# Fitting an antibody to a winged helix-turn-helix domain

The surface covered by this antibody Fv was mostly one helical face, together with neighbouring loop and strand residues. It belonged to a winged helix-turn-helix domain-containing protein from Planctomycetota.

Target sequence: MATATLENELDTIGYTAGMIWHFLGDNGPTTMTQLVKAIDAPRDKVMQGVGWLAREGKICYEEGSRSKTIRLV

Starting antibody: VH: EVQLQQSGPELVKPGASVKMSCKASGYILPNDYIHWNKQSHGKSLEWIGYINPYRGAIGYNHKFKGKATLTVDKSSSTAYMDVRTLTSEDSAVYYCGRGRLGYIDYWGQGTTLTVSS VL: DVLMTQTPLSLPVSLGDQASISCRSSQTLFYKKPPKYFEWYLQKPGQSPKLLIYKGSNRFSGVPDRFSGSGSGTDFTLKISRVEAEDLGVYYCFQSLFSPPTFGGGTKLEIK

Modelled complex:
């Protein structure tokens, strides 16, 4: 398998994570639905980007009355 | 005009720790981040991490995790950086800066740290 | 980590010259929209760094219009149309899209 394919997928996830990181920095606690609408990427890439940030320890979830929000740690 | 006043120069022995300060003038806003950067003599800048004094968010460069600890006293508008287990490689000018998460629009004057036996 | 490579390392000029400073990133910083996480800083001799250009091309408050930033993908350029004495110092590029944020190695603008 060509390393460019794997490298491109990781680069895409990392790029999307960077966009999410800055969005959370600028807007504070945000729902997944709001992120999906705000970030210029497919929903599955937004979810992968959130996972990337979570693994890096950069975000946490907060329980709301209706939905969870995501924020910087 | 925003001003950041950093603590004075430090001369310390290897193995010690140092805690330096960065006092911000004015209000702390929800999107204000205090960044810390290291500049070794004659070299470029290395980003250490950030702290958001209002929200409490903290992030570190992996290279400085465990080496630097960022804290803030919101009541005095002062950010702190504790650098532990000092070696000669830690000798540098350390800058704090204020800005959004992505960029620094105002920089402190720097704190010179010299680690010498 | 994203490597930011600046060229040249030293740029000797005469006052009034045009100057051009390049920065290349090891990862694309933009592939659909203009760069929003790329900056230029100037560190004058004996001073702390100061913001010149933010979000790729926007001049910070008080920065003269002889400074312009451009670029996309991996290639970014800072241009100075007519160098003045107050422009001397070390210029750094900076990216914050990828963690950790990283600076370039610097370009020293100096009188020949």

All structures and binding effects came from computer models, not measurements. Numbering runs sequentially along each chain, rather than following an antibody scheme.

## Round 1

Heavy-chain p.Arg55Tyr + p.Tyr103Arg improved predicted binding. Heavy-chain Arg55 had only grazed the target's Asn27–Pro29 loop, whereas tyrosine rested against Gly28 and Pro29, which plausibly suit a flat ring. Heavy-chain position 103 made no lasting contact either way. Both substitutions were carried forward.

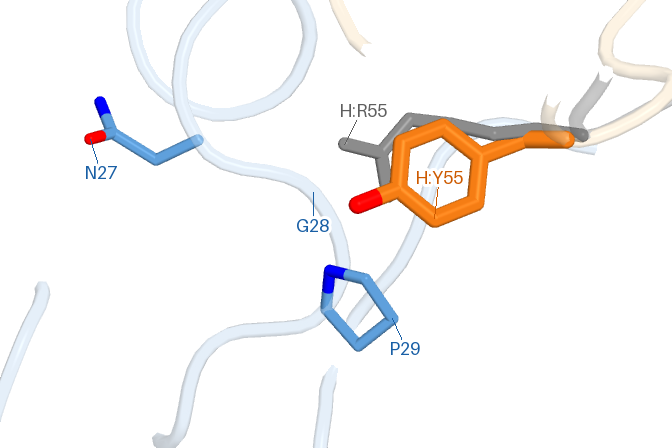
Heavy-chain p.Arg55Tyr beside target Asn27, Gly28 and Pro29, with the old side chain gray, the new one orange and the target blue. These views use one predicted model apiece and draw its polar contacts as dashes; the description keeps to bonds found in a majority of the models.

## Round 2

Heavy-chain p.Pro53Leu + p.Ile58Thr was predicted to weaken binding relative to the best design so far. Heavy-chain position 58 lost its backbone hydrogen bond to target Val73, and neighbouring residues let go of target Gly28, Pro29 and Leu72. Heavy-chain position 53 stayed out of contact, but losing proline could have reshaped the loop.

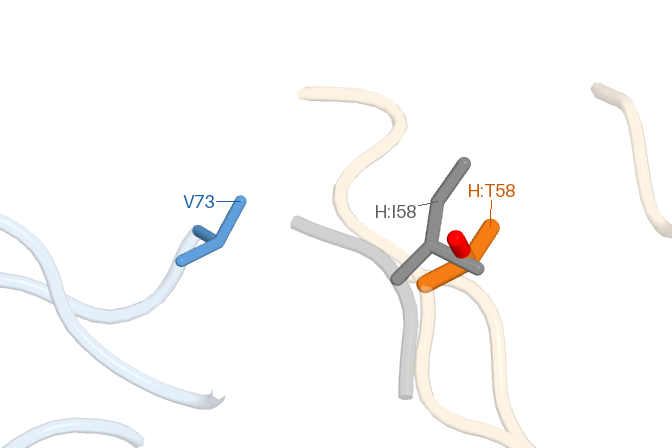
Heavy-chain p.Ile58Thr beside target Val73.

## Round 3

Predicted binding fell with heavy-chain p.Tyr33His + light-chain p.Leu97His. The heavy-chain histidine kept tyrosine's hydrogen bond to the target's Gly25 backbone. The light-chain histidine retained contact with target Tyr15 and Gly18, adding Met19 and a hydrogen bond to Tyr15's backbone. Neither change explained the decline, though heavy-chain Tyr50 slipped off target Trp21.

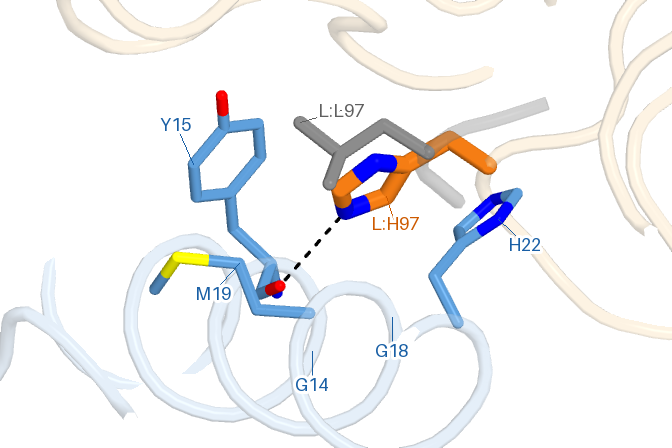
Light-chain p.Leu97His among target Tyr15, Gly18 and Met19.

## Round 4

Heavy-chain p.Leu101Met + light-chain p.Phe98Pro was predicted to destabilize the complex greatly. Methionine still lay against target Trp21 and Gly25, its backbone hydrogen bond moving from His22 to Asp26. Proline gave up phenylalanine's packing against target Gly14 and Tyr15. Glycine leaves room for a ring to approach a helix closely, so this may have been costly.

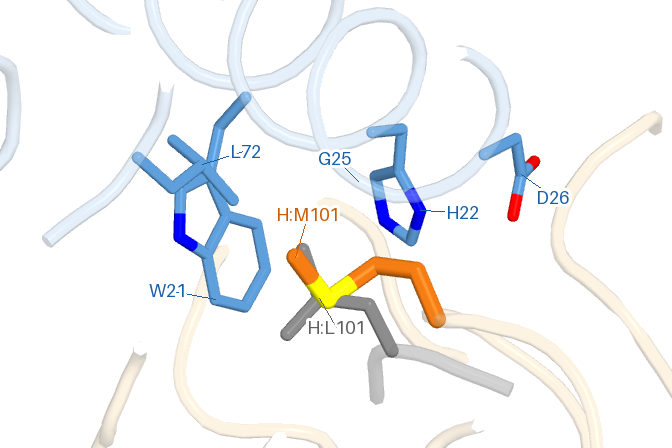
Heavy-chain p.Leu101Met near target Trp21, His22, Gly25 and Asp26.

## Round 5

With heavy-chain p.Leu101Phe + light-chain p.Leu29Tyr, predicted binding was reduced. Phenylalanine reached further than leucine, to target Leu72, but heavy-chain Ala57 lost that same residue and heavy-chain Tyr50 lost target Trp21. The ring may have displaced its neighbours. Light-chain position 29 lost its faint contact with target Tyr15.

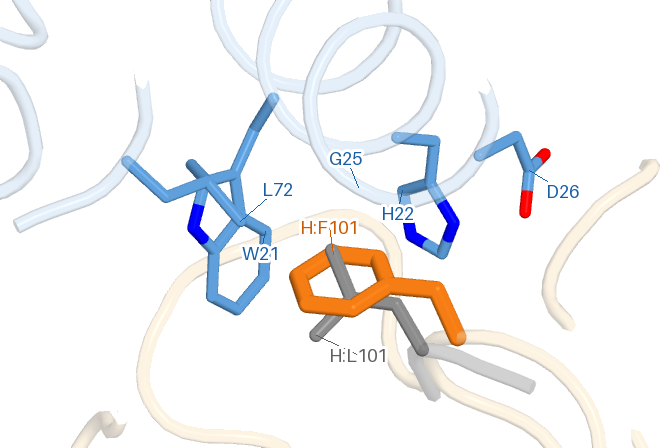
Heavy-chain p.Leu101Phe near target Trp21, His22, Gly25 and Leu72.

## Round 6

Heavy-chain p.Tyr50Asp + p.Tyr55His + p.Ile58Val, with light-chain p.Leu97Arg, sharply reduced predicted binding. The original residues had engaged target Trp21, Gly28 and Pro29, Val73, and Tyr15 and Gly18, respectively. Placing charges against largely nonpolar surfaces may have hurt, but no reliable binding arrangement emerged to show it.

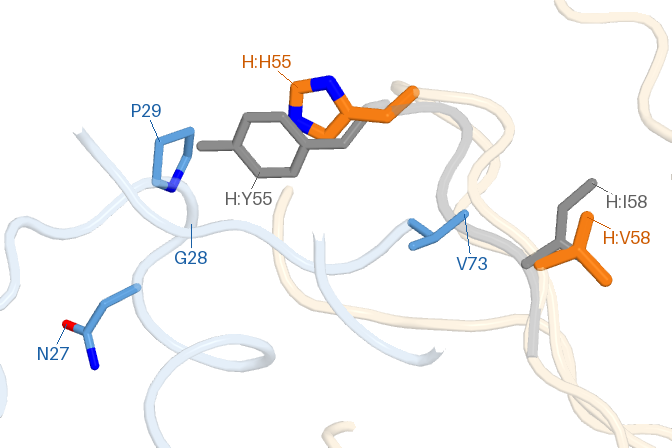
Heavy-chain p.Tyr55His + p.Ile58Val, overlaid on the earlier pose, near target Gly28, Pro29 and Val73.

## Round 7

Heavy-chain p.Tyr50Ile + p.Leu101Phe was predicted to weaken binding severely. Both original residues had leaned on target Trp21, and the variant could not be placed with confidence. The same phenylalanine had accompanied a smaller decline in round 5, which cast suspicion on the loss of tyrosine.

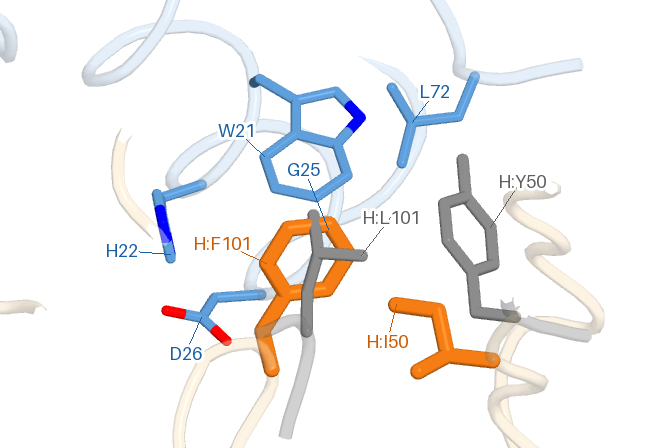
Heavy-chain p.Leu101Phe + p.Tyr50Ile near target Trp21, His22 and Gly25.

## Round 8

Predicted binding dropped steeply with heavy-chain p.Tyr50Ser + light-chain p.Tyr37Glu + p.Phe98Leu + p.Pro101Val. Glutamate and valine preserved contacts with target His22 and Trp21, respectively. Serine, however, no longer reached target Trp21, and leucine only skimmed Gly14 and Gly18. Losing aromatic cover was a plausible cause.

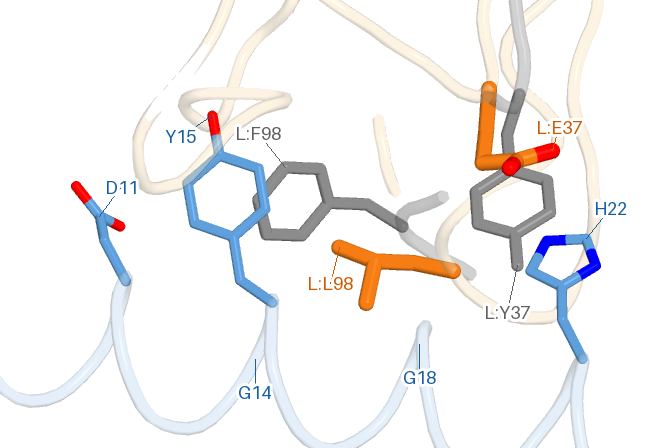
Light-chain p.Phe98Leu + p.Tyr37Glu near target Gly14, Tyr15, Gly18 and His22.

## Round 9

Heavy-chain p.Leu101Ile + light-chain p.Leu29Ser + p.Tyr31Ser + p.Ser99Phe was predicted to strengthen binding. Isoleucine traded a backbone hydrogen bond to target His22 for packing against it, keeping Trp21 and Gly25. Light-chain Ser29 settled against target Tyr15 as position 31 withdrew. Light-chain Phe99 gave up serine's hydrogen bond to target Lys58 but lay against both Lys58 and Trp21, while heavy-chain Tyr50 hydrogen-bonded to Trp21.

Enclosing the tryptophan more fully may have helped, although no substitution was tested alone. All four entered the best design so far.

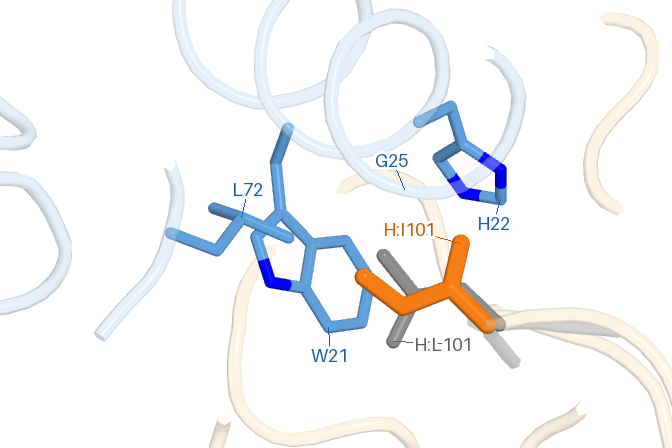
Heavy-chain p.Leu101Ile beside target Trp21, His22 and Gly25.

## Round 10

Heavy-chain p.Ile58Leu + light-chain p.Ser96Leu greatly reduced predicted binding. Light-chain position 96 still hydrogen-bonded to target His22 through its backbone, but leucine had no hydroxyl to supply serine's side-chain bond. Heavy-chain position 58 lost its backbone bond to target Val73. Both polar links may have mattered.

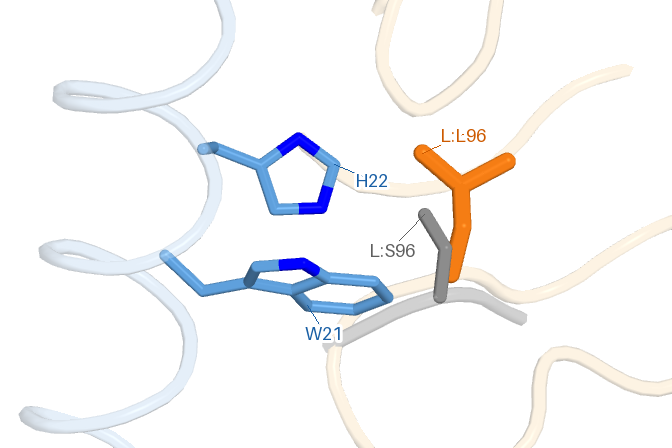
Light-chain p.Ser96Leu beside target Trp21 and His22.

## Round 11

Heavy-chain p.Tyr50Phe + p.Tyr55Arg was predicted to destabilize the complex. Phenylalanine stayed against target Trp21 but could not hydrogen-bond to it, and arginine again merely brushed the Gly28–Pro29 loop. A salt bridge from heavy-chain Arg100 to target Asp26 appeared, apparently without compensating.

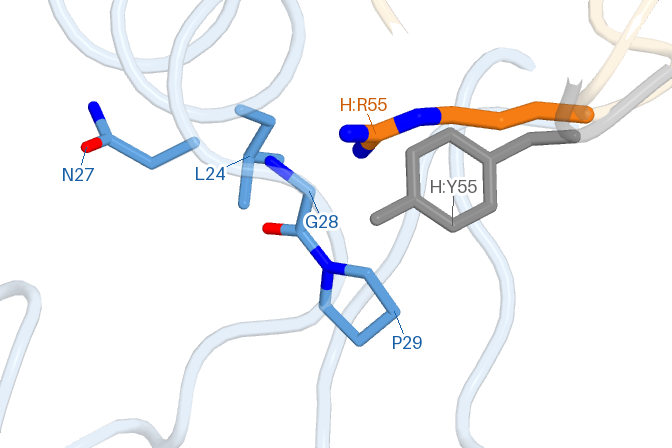
Heavy-chain p.Tyr55Arg beside target Asn27, Gly28 and Pro29.

## Round 12

Heavy-chain p.Tyr33Val + p.Tyr50Phe + p.Gly102Asp, with light-chain p.Phe98Tyr, left predicted binding much weaker. Valine lost the hydrogen bond to target Gly25, and heavy-chain Phe50 moved from Trp21 to Gly25 and Leu72. Aspartate, like glycine, hardly met target His22. Light-chain Tyr98 kept target Gly14 but lost Tyr15. No single loss could be blamed.

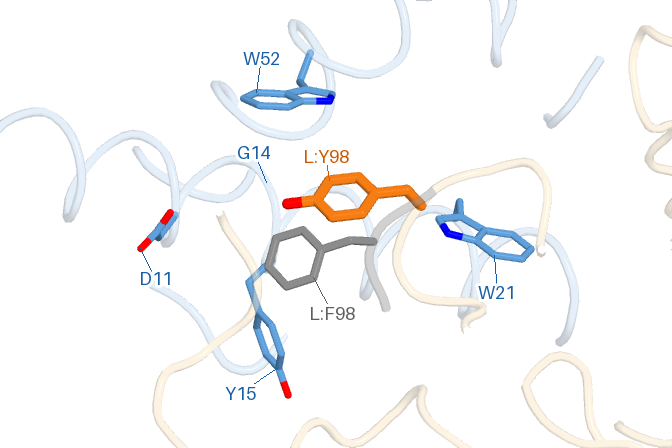
Light-chain p.Phe98Tyr near target Asp11, Gly14 and Tyr15.

## Round 13

Light-chain p.Lys33Gly + p.Tyr37Phe + p.Ser96Phe + p.Phe99Arg was predicted to destabilize the complex severely. No dependable pose was found, so any explanation was tentative. Light-chain Lys33 had been peripheral, but the substitutions also stripped hydroxyls from two partners of target His22 and put a positive charge where phenylalanine had met target Lys58.

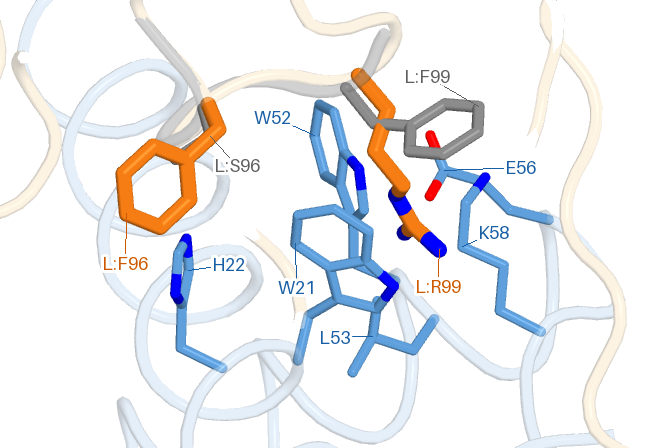
Light-chain p.Phe99Arg + p.Ser96Phe, overlaid on the earlier pose, near target Trp21, His22 and Lys58.

## Round 14

Predicted binding declined with heavy-chain p.Tyr33Leu + light-chain p.Lys32Ser + p.Pro35Arg + p.Phe99Trp. The antibody shifted, and leucine lost tyrosine's hold on target Gly25. Light-chain position 32 exchanged packing against target Tyr15 for a backbone hydrogen bond to Asp40, while position 35 remained out of contact. Tryptophan kept target Trp21 and Lys58, though its bulk might have contributed to the shift.

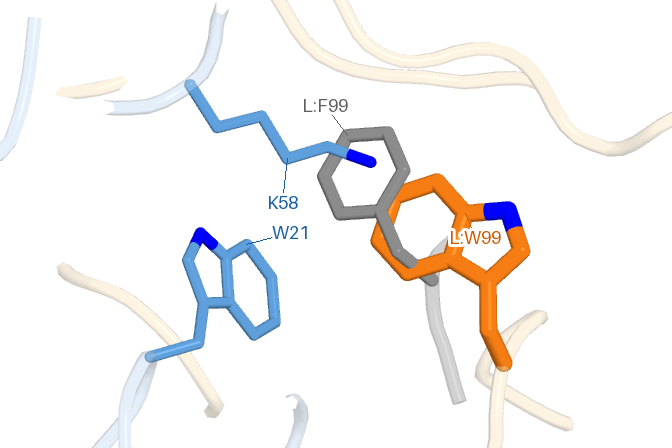
Light-chain p.Phe99Trp beside target Trp21 and Lys58.

## Round 15

Heavy-chain p.Gly102Glu + light-chain p.Tyr37Phe was predicted to weaken binding substantially. Glutamate reached target His22, which glycine had only grazed, but brought its negative charge near Asp26, probably causing repulsion. Phenylalanine preserved packing against target Met19 and His22, although light-chain Ser96 lost its side-chain bond to His22.

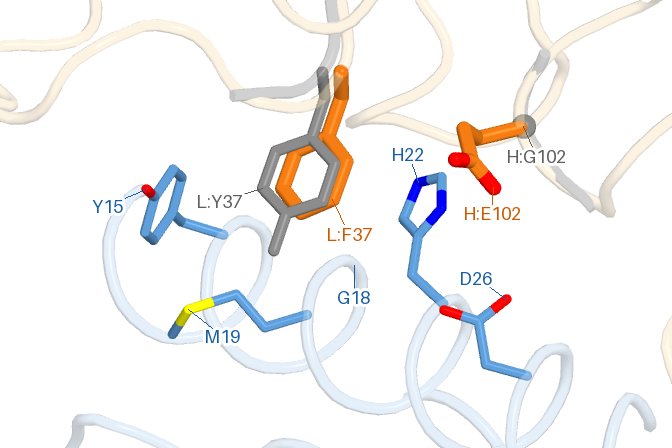
Light-chain p.Tyr37Phe + heavy-chain p.Gly102Glu near target Met19, His22 and Asp26.

## Round 16

Heavy-chain p.Tyr55Val + light-chain p.Ser29Phe + p.Lys32Tyr + p.Tyr37Thr reduced predicted binding. Valine no longer reached target Gly28 and Pro29, and threonine kept His22 but lost Met19. Light-chain positions 29 and 32 stopped packing against target Tyr15, and new contacts from light-chain Phe30 to target Asp11 and Tyr15 seemingly did not make up the difference.

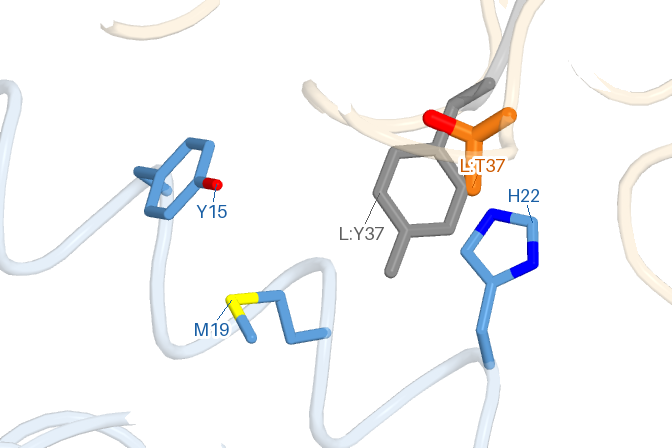
Light-chain p.Tyr37Thr near target Tyr15, Met19 and His22.

## What the predictions favored

The best design overall came from round 9. It carried heavy-chain p.Arg55Tyr + p.Leu101Ile + p.Tyr103Arg and light-chain p.Leu29Ser + p.Tyr31Ser + p.Ser99Phe. Its predicted binding was far better than the starting antibody's, with moderate confidence in the interface.

Final antibody: VH: EVQLQQSGPELVKPGASVKMSCKASGYILPNDYIHWNKQSHGKSLEWIGYINPYYGAIGYNHKFKGKATLTVDKSSSTAYMDVRTLTSEDSAVYYCGRGRIGRIDYWGQGTTLTVSS VL: DVLMTQTPLSLPVSLGDQASISCRSSQTSFSKKPPKYFEWYLQKPGQSPKLLIYKGSNRFSGVPDRFSGSGSGTDFTLKISRVEAEDLGVYYCFQSLFFPPTFGGGTKLEIK

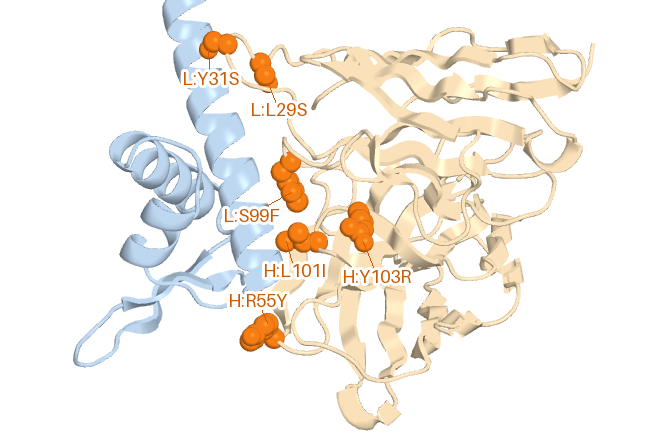
The final complex, with the target pale blue, the antibody pale orange and substituted side chains as orange spheres.

Substitutions always came in groups, so preferences at single positions remained inferences. The predictions favored surrounding target Trp21 with heavy-chain Tyr50, offering both ring and hydroxyl, and with nonpolar heavy-chain Ile101 and light-chain Phe99 and Pro101. At target His22, they favored a small hydrogen-bonding light-chain Ser96 alongside Tyr37.

Rings suited the target's glycine-bearing patches: light-chain Phe98 at Gly14 and Tyr15, heavy-chain Tyr33 at Gly25, and heavy-chain Tyr55 at Gly28 and Pro29. Nonpolar light-chain Leu97 covered target Tyr15 and Gly18, while heavy-chain Ile58 maintained the backbone bond to target Val73.

The changes to avoid, by these predictions, were replacing those rings, enlarging light-chain Ser96, putting a ring at light-chain position 29, and placing an acid at heavy-chain position 102, near target Asp26.